# Minibinder design against a DOG1 domain-containing protein

The target is a DOG1 domain-containing protein from Lythraceae.

Target sequence: MVPVYPLLSSNKKKKHSRSRNQDPQRFHPFCRCPNHQLICINHRVSVLSALFPFKKTSRRFKSYHRDWLESLRNRLLPRLCRSISAPTASLDDLSAHVSALLGHFQTYYAALDRAAASPDQVPLLLDPPWRGPLERSFLFLGDLHPYLFTNLLRSLLDGDGSNDEYELGCNLDFNKDGQFVEKQWQTAMAWRNSSESLRPRIEEIERGLRLMLPALLGRMRAAQMRFVGHLAAGWPEDCGDEAAAAVIGEAAAEEMEELGRVLRDVNRLRHSTISEIVGATTVYEAALFLQALGKFVIGLASLD

Starting minibinder sequence: MEIKFDPNSPNYKKDAKKEIDRLLDFFERHPDEDSEEFDPYGLSPYTLPYFIVYVFKFIFQLLKKL

Computed backbone of the complex, before any changes:
């Protein structure tokens, strides 16, 4: 049985690490120690630059992510929501809004893929400092767990779960007139007719996830074992700091390359799962799914 | 997971070696901990994602000292 991704419950409080407190501003071109400023800069830049060049790139992706969320919150999602509920909206209009929102997620995962190609960005992508600490407690390998997508679709298909207010796309409380009542009827009919053919497709998608996610986690574990093993074998007990830094740098370069490949593969899996869901559903069903996903993403980002 | 390494200790390299050896021993003793049998979906706070962050924090503090 595919586990249900934990729904956002208000009041989740996780106090794990201070990884967010690894402020990229701490890697300044000048050493904070007055006596070693220039010497430390030259030495540390040559060894550390591949690992922790945090300052500029971290700010750039933080700004991108903020702008991406702003577009979702203030333009793309509201347009989709209006198209779902408007009695005068055409199927062509709905299809265009579905395509635009799906494309918005494609652009996001493409940006993550480009960032993962820089080994120095891999630690930030795994534990993103641009997200709040509560939001980060719900992430899997730096972003949404792929099972969230199928769980959201199952929640919409099951309709009557616990009458959850969390099921944002199937909320029927915004009835304004008789034209809205007809739209509610169309929504109910769409889900009723599709459940028999859609559930096998969901199971097929989830079966793929059950094969791929453990394999990806196994690759990450193997990479971590190789990294730590490299350090253990090469750690100089009586050598100067320069030799220790060289050992770390060599091990880290290999580690970041493999973790970057795994991150790219997980993000490809996230995007392909969303695309398969949209492809397995009608335009109206895809609109409801993307509405729920968009609302979940915005809600998660608002926890902090 | 709390980092048990003091980068300001005069023996920090020796302490770092102990921590490196402890991490290697952990990986060797628990090869299946992130497997489908234990946590197939990686949702536990004690899974590999948290451990990766811990290892990077340890290395980052060590590099700051160096």
């Amino acid at each position: 049985m595919v586990p249900v991704y934990p729904l956002l419950s208000s009041n989740k409080k996780k106090k794990h690490s201070r990884s967010r407190n690894q402020d990229p501003q701490r890697f300044h071109p000048f050493c904070r120690c007055p006596n070693h400023q220039l010497i430390c800069i030259n030495h540390r830049v040559s060894v550390l630059s591949a690992l922790f060049p945090f300052k500029k790139t971290s700010r750039r992706f933080k700004s991108y992510h903020r702008d991406w969320l702003e577009s979702l919150r203030n333009r793309l999602l509201p347009r989709l929501c209006r198209s779902i509920s408007a009695p005068t909206a055409s199927l062509d209009d709905l299809s265009a809004h579905v395509s635009a929102l799906l494309g918005h997620f494609q652009t996001y995962y493409a940006a993550l893929d480009r960032a993962a190609a820089s080994p120095d960005q891999v630690p930030l992508l795994l534990d993103p400092p641009w997200r709040g600490p509560l939001e980060r407690s719900f992430l899997f390998l730096g972003d949404l767990h792929p099972y969230l997508f199928t769980n959201l679709l199952r929640s919409l298909l099951d309709g009557d779960g616990s009458n959850d207010e969390y099921e944002l796309g199937c909320n029927l409380d915004f009835n304004k007139d008789g034209q809205f009542v007809e739209k509610q009827w169309q929504t109910a009919m769409a889900w009723r007719n599709s459940s028999e053919s859609l559930r096998p497709r969901i199971e097929e998608i989830e079966r793929g996830l059950r094969l791929m996610l453990p394999a990806l986690l196994g690759r990450m574990r193997a990479a971590q074992m190789r990294f730590v093993g490299h350090l253990a074998a090469g750690w100089p007990e009586d050598c100067g700091d320069e030799a220790a830094a060289a050992v770390i740098g060599e091990a880290a370069a290999e580690e970041m390359e493999e973790l970057g490949r795994v991150l790219r593969d997980v993000n490809r899996l996230r995007h392909s799962t969303i695309s398969e869901i949209v492809g397995a559903t009608t335009v109206y069903e895809a609109a409801l799914f993307l509405q729920a996903l968009g609302k979940f993403v915005i809600g998660l980002a608002s926890l902090d | 997971m709390e980092i048990k390494f003091d980068p300001n200790s005069p023996n920090y390299k020796k302490d770092a070696k102990k921590e490196i050896d402890r991490l290697l021993d952990f990986f060797e003793r628990h090869p299946d901990e992130d497997s489908e049998e234990f946590d197939p979906y990686g949702l536990s706070p004690y899974t590999l994602p948290y451990f990766i962050v811990y290892v990077f924090k340890f290395i980052f503090q060590l590099l700051k000292k160096l």

All structures and binding outcomes here are computed predictions, and none has been checked by experiment.

## Trial 1: I52V

In this model, I52V appears to leave the binder no better or worse at binding the target. The substitution shortens a side chain in binder helix 2 by one carbon. Neither version docks reliably, so the starting design remains the running best.

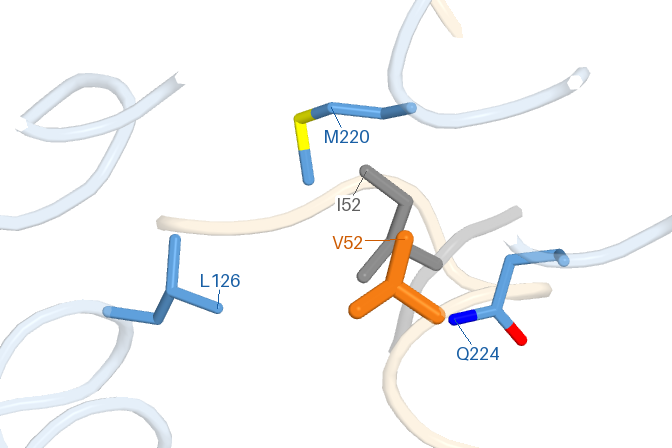
I52V, with the old side chain in gray, the new one in orange, and target residues L126, M220 and Q224 in blue. The close-ups each come from a single predicted structure, whose polar contacts are dashed; the text goes by what most predictions agree on, which may be fewer bonds.

## Trial 2: G42L

Predicted binding after G42L is about unchanged. A flexible loop glycine gains a hydrophobic side chain, but the binder still has no dependable position on the target. G42 stays.

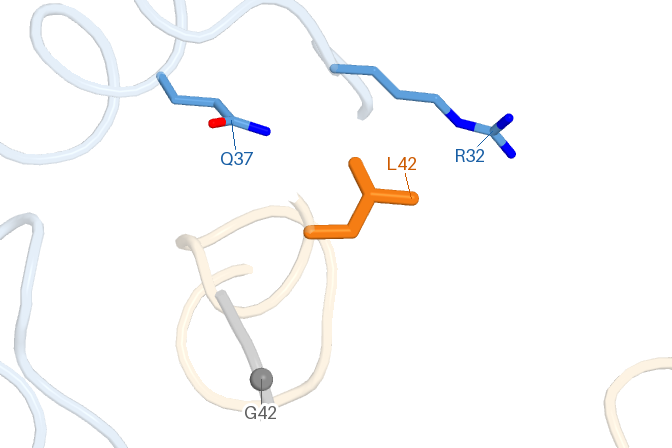
G42L near target R32 and Q37, with the old binder laid onto the new pose.

## Trial 3: L48F

The L48F substitution has little effect on predicted affinity. The new ring in helix 2 lies against target L217, M220 and R221, whereas leucine has no reliable placement. These contacts bring no overall advantage, and L48 is retained.

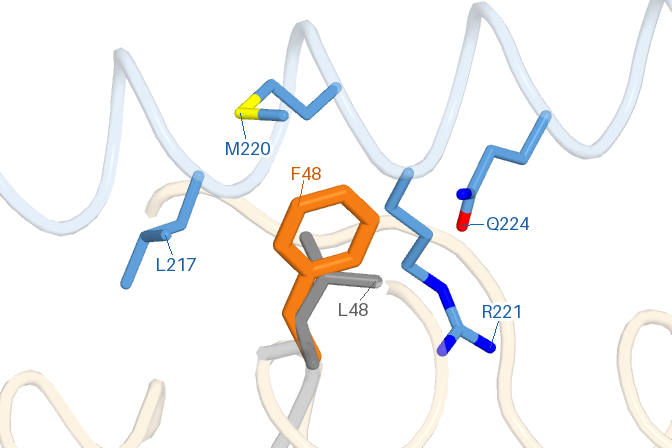
L48F with target L217, M220, R221 and Q224.

## Trial 4: F60V and L66Q

Together, F60V and L66Q yield a binder predicted to grip the target less firmly than the running best. One removes a ring from helix 2, and the other makes the last residue polar. Lost hydrophobic surface may be the cost, but neither design docks convincingly and the two effects cannot be separated. Both substitutions are dropped.

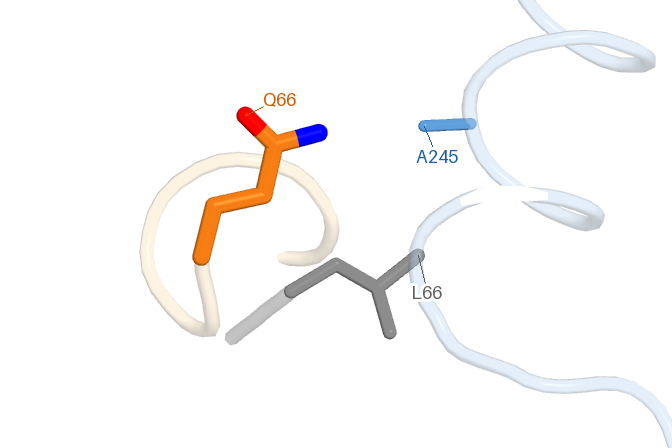
L66Q near target A245, with the old binder superposed on the new pose.

## Trial 5: K57Q

The K57Q variant is expected to bind about as well as the running best. Glutamine removes a positive charge from helix 2 and touches target V47, while the lysine's partners are uncertain. The substitution is not carried forward.

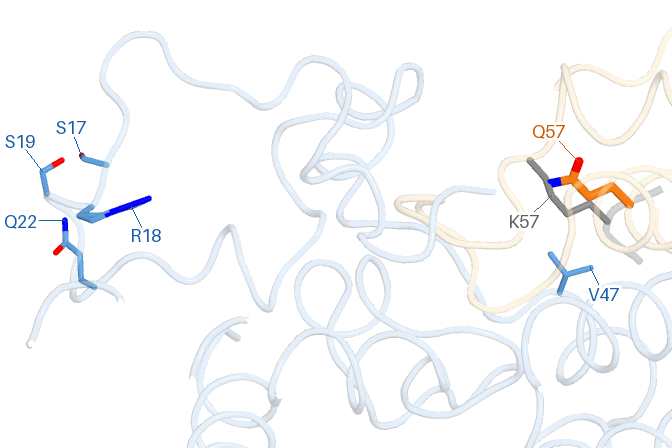
K57Q with target S17, R18, S19, Q22 and V47.

## Trial 6: Y41V

Y41V appears to make modelled binding neither better nor worse. A small branched side chain replaces an aromatic one in the binder's loop, and docking is unresolved with either. Y41 stays.

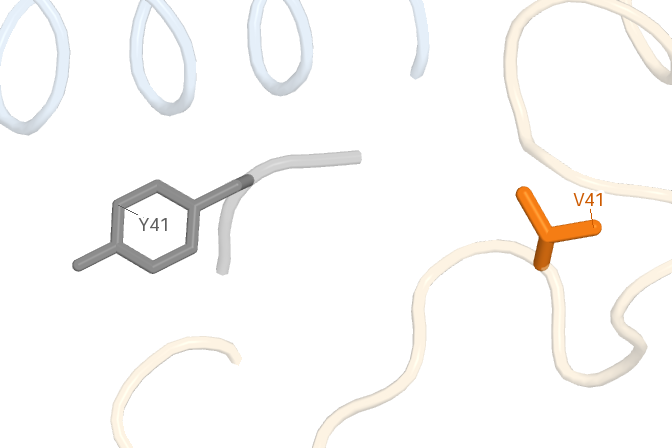
Y41V, with the old binder laid onto the new pose and no target residue close enough to draw.

## Trial 7: Y41W and I52V

After Y41W and I52V, computed binding is much the same. A larger ring in the loop, paired with the shorter side chain in helix 2, still gives no settled interface. Neither substitution is kept.

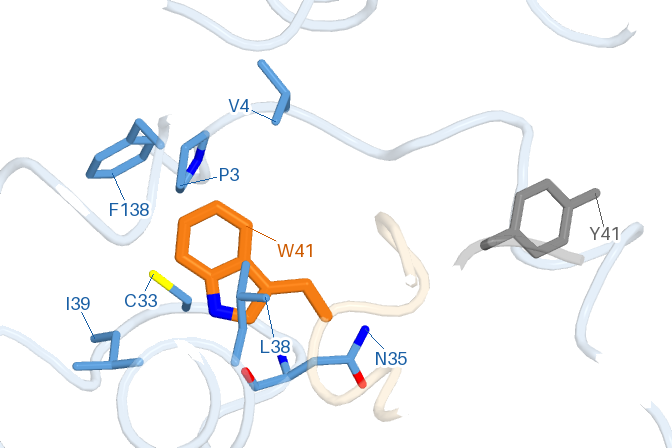
Y41W near target residues including C33, L38, I39 and F138, with the old binder overlaid on the new pose.

## Trial 8: P45D and V53I

The P45D and V53I pair boosts predicted affinity. Aspartate replaces a rigid proline just before helix 2, and isoleucine adds a carbon within that helix. The binder now has a defined placement, yet neither new residue touches the target consistently, so their contacts do not explain the gain. Neither can be credited alone, and both enter the new running best.

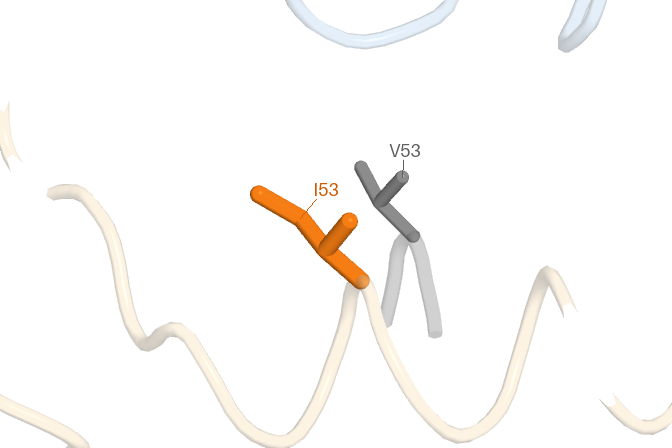
V53I, with the old binder laid onto the new pose and no target residue near enough to show.

## Trial 9: K17I

K17I yields a binder with a weaker predicted grip than the running best. K17, in helix 1, rests against target W235, and with isoleucine the binder loses its reliable placement. A long, flexible, positively charged side chain may suit the tryptophan ring better than a short branched one. K17 is retained.

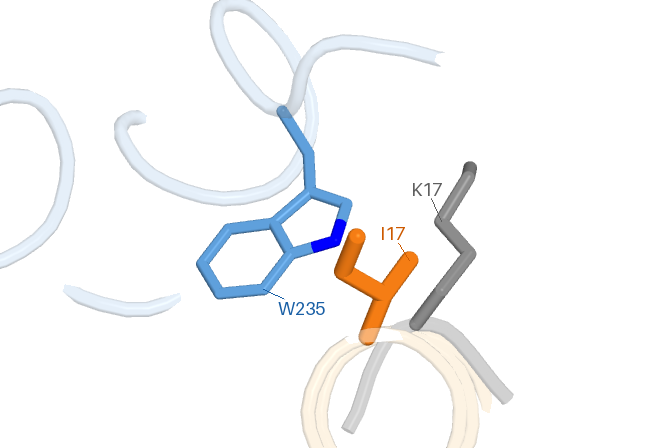
K17I beside target W235, with the variant laid onto the earlier design's pose.

## Trial 10: P31Y

The P31Y variant is predicted to bind about as avidly as the running best. The loop proline only grazes target R221, whereas tyrosine lies against target R221, Q224 and M225. As the binder shifts, its F38 reaches target R221 and its I52 meets target L126 and Q224, but its F27 loses contact with R221. The added contacts bring no net benefit, so P31 stays.

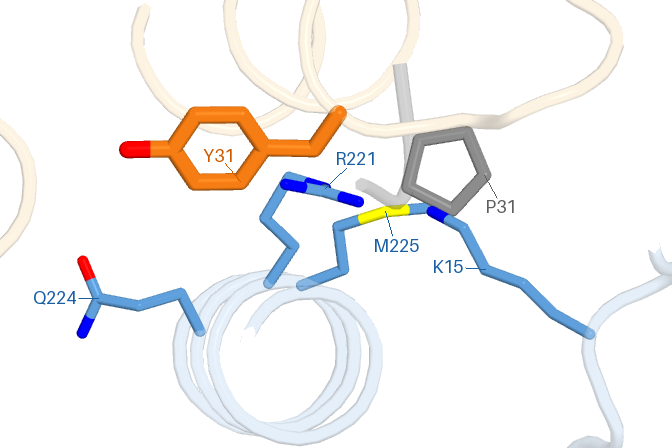
P31Y with target K15, R221, Q224 and M225, the old binder superposed on the new pose.

## Trial 11: L23Y

In this model, L23Y appears to leave the binder worse at binding. L23 in helix 1 makes a hydrophobic contact with target V228, and the tyrosine variant has no dependable docking. The larger ring and its polar hydroxyl probably fit this spot poorly. Leucine is kept.

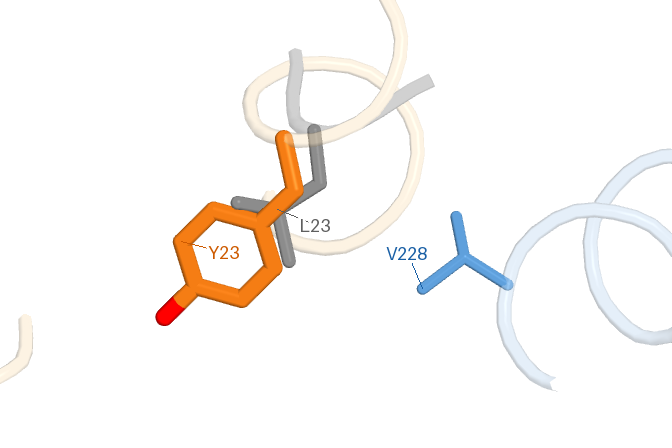
L23Y beside target V228, with the variant placed on the earlier design's pose.

## Trial 12: V55K

Predicted binding after V55K is reduced. V55 in helix 2 sits against target Q224, while lysine leaves the binder's position uncertain. A plausible reason is the cost of fitting a long, charged side chain into a partly buried space. V55 stays.

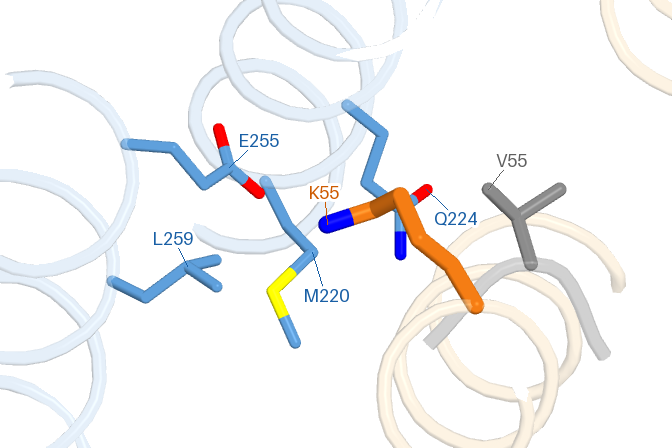
V55K with target M220, Q224, E255 and L259, the variant laid onto the earlier design's pose.

## Trial 13: F26L

The F26L substitution leaves predicted affinity about where it is. F26 in helix 1 only brushes target R221, and leucine, in a differently docked binder, has no lasting target contact. The ring seems to contribute little to the interface, and the running best is unchanged.

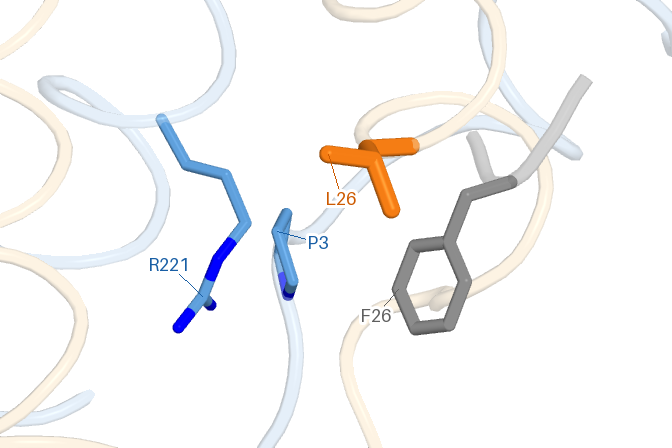
F26L with target P3 and R221.

## Trial 14: L62F

L62F yields a binder modelled to hold the target less firmly than the running best. L62, near the end of helix 2, nestles against target I248, but the phenylalanine variant finds no reliable placement. Both side chains are hydrophobic, which points to size or shape as the problem. L62 is retained.

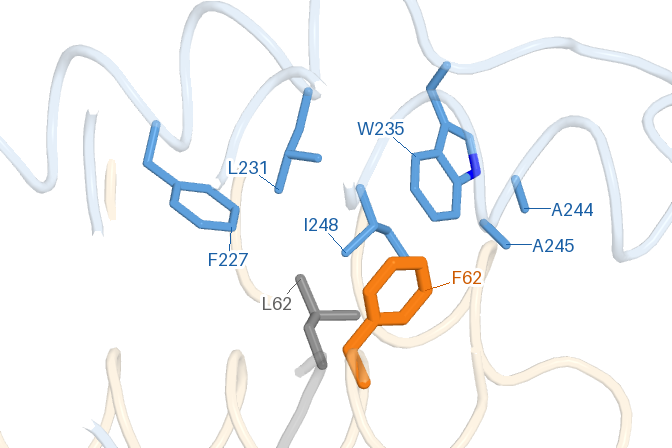
L62F among target F227, L231, W235, A244, A245 and I248, with the variant overlaid on the earlier design's pose.

## Trial 15: I52E

The I52E variant is expected to bind more avidly than the running best. I52 in helix 2 touches target M220 and forms a backbone hydrogen bond to target Q224. Glutamate keeps both interactions, also leans on Q224, and adds a salt bridge to target R221. The binder shifts, bringing its Y12 onto target A244 and its Y46 onto target H145 and Y147.

Charge pairing may explain the gain. Valine offers no such pairing, although it was tried only in a binder without settled docking. I52E joins the running best.

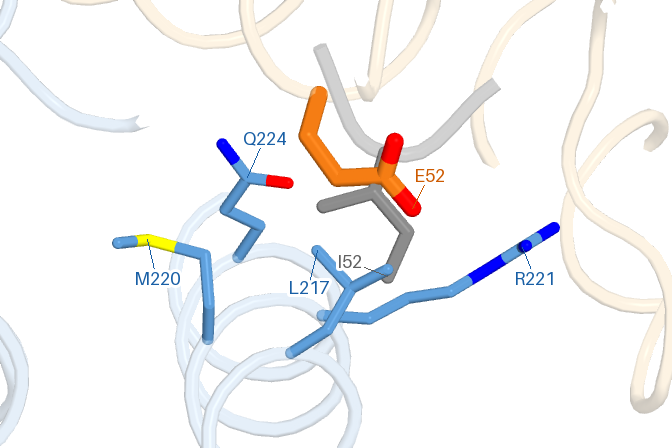
I52E with target L217, M220, R221 and Q224.

## Trial 16: E33P

In this model, E33P appears to make the binder better at binding. The loop glutamate hardly reaches target R221, whereas proline sits against both G218 and R221. Proline may stiffen the loop and fit the space that glycine leaves on the target helix.

The binder shifts again, so other new contacts may contribute. Its Y46 meets target N151, its L48 forms a backbone-to-backbone hydrogen bond with target L139, and its K57 makes a salt bridge with target D127. E33P is carried forward.

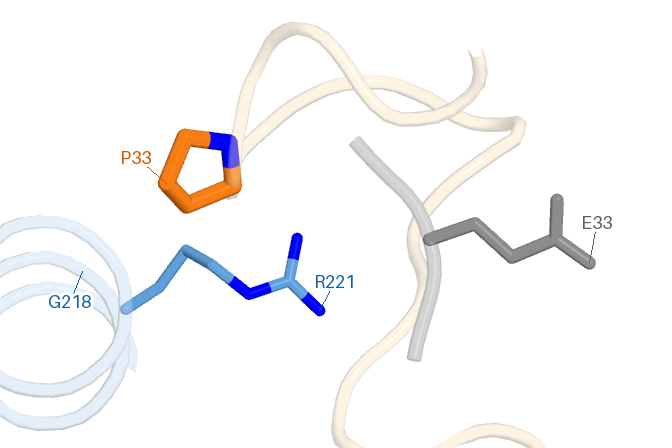
E33P with target G218 and R221, the old binder laid onto the new pose.

## Trial 17: F27L

Predicted binding after F27L is improved. F27 in helix 1 lies across target R221, Q224, M225 and V228. Leucine keeps the last three contacts and engages R221 through a backbone hydrogen bond. The smaller side chain may let the helix seat better, though the binder docks differently and the cause need not be local. F27L is kept.

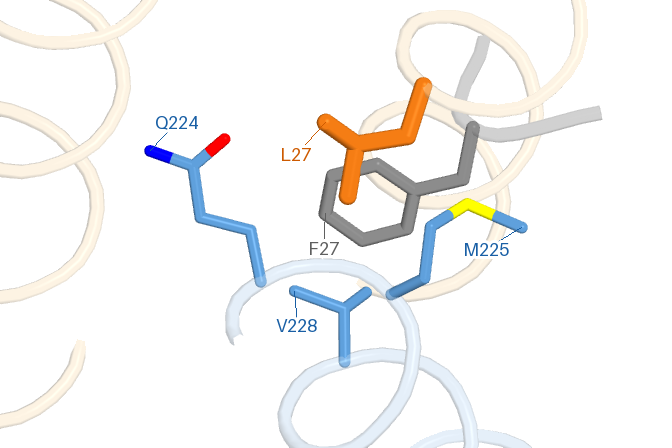
F27L with target Q224, M225 and V228, the old binder superposed on the new pose.

## The final design

The best design overall carries F27L, E33P, P45D, I52E and V53I. It is predicted to bind far better than the starting design, with a confidently modelled interface.

Final sequence: MEIKFDPNSPNYKKDAKKEIDRLLDFLERHPDPDSEEFDPYGLSDYTLPYFEIYVFKFIFQLLKKL

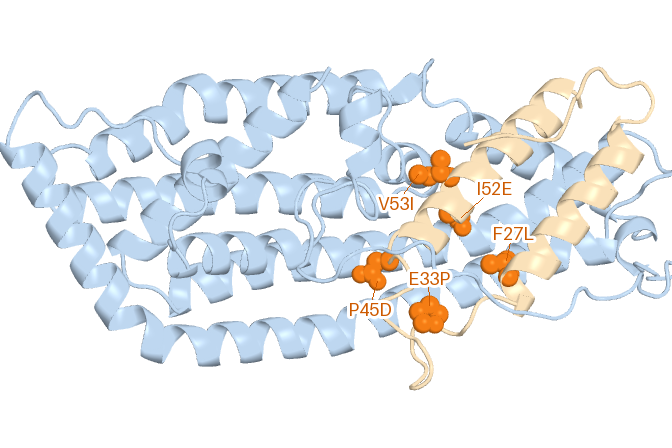
The whole final complex, with the target in pale blue, the binder in pale orange, and side chains that differ from the start as orange spheres.

## What this target wants from a binder

Along helix 1, the predictions favor medium-sized aliphatic side chains. Binder I20, L24 and L27 together cover target M225, V228, L231, A232 and W235. Earlier in that helix, lysines suit the surface: binder K17 rests on target W235 and E237, and binder K13 forms a salt bridge with target D241.

Between the helices, the favored design has compact residues. Binder P33 fits against target L217, G218 and R221. Binder D45, introduced together with I53, ends up hydrogen bonded to target H145.

Helix 2 supplies a largely hydrophobic face. Binder Y46 and P49 meet target F140, I53 and F56 meet target L126, V55 and I59 meet target F227, and L62 and L63 meet target I248. Glutamate is favored at binder position 52, but its salt bridge to target R221 is absent from the final model. There it hydrogen bonds to target Q224 and lies near the like-charged target E255, so its value cannot be assigned to charge pairing alone.

The predictions disfavor aromatic replacements for binder L23 and L62, lysine at 55, isoleucine at 17, and the combination of F60V with L66Q. They favor side chains that fit the available space, and extra contacts alone, as with L48F and P31Y, need not improve predicted binding.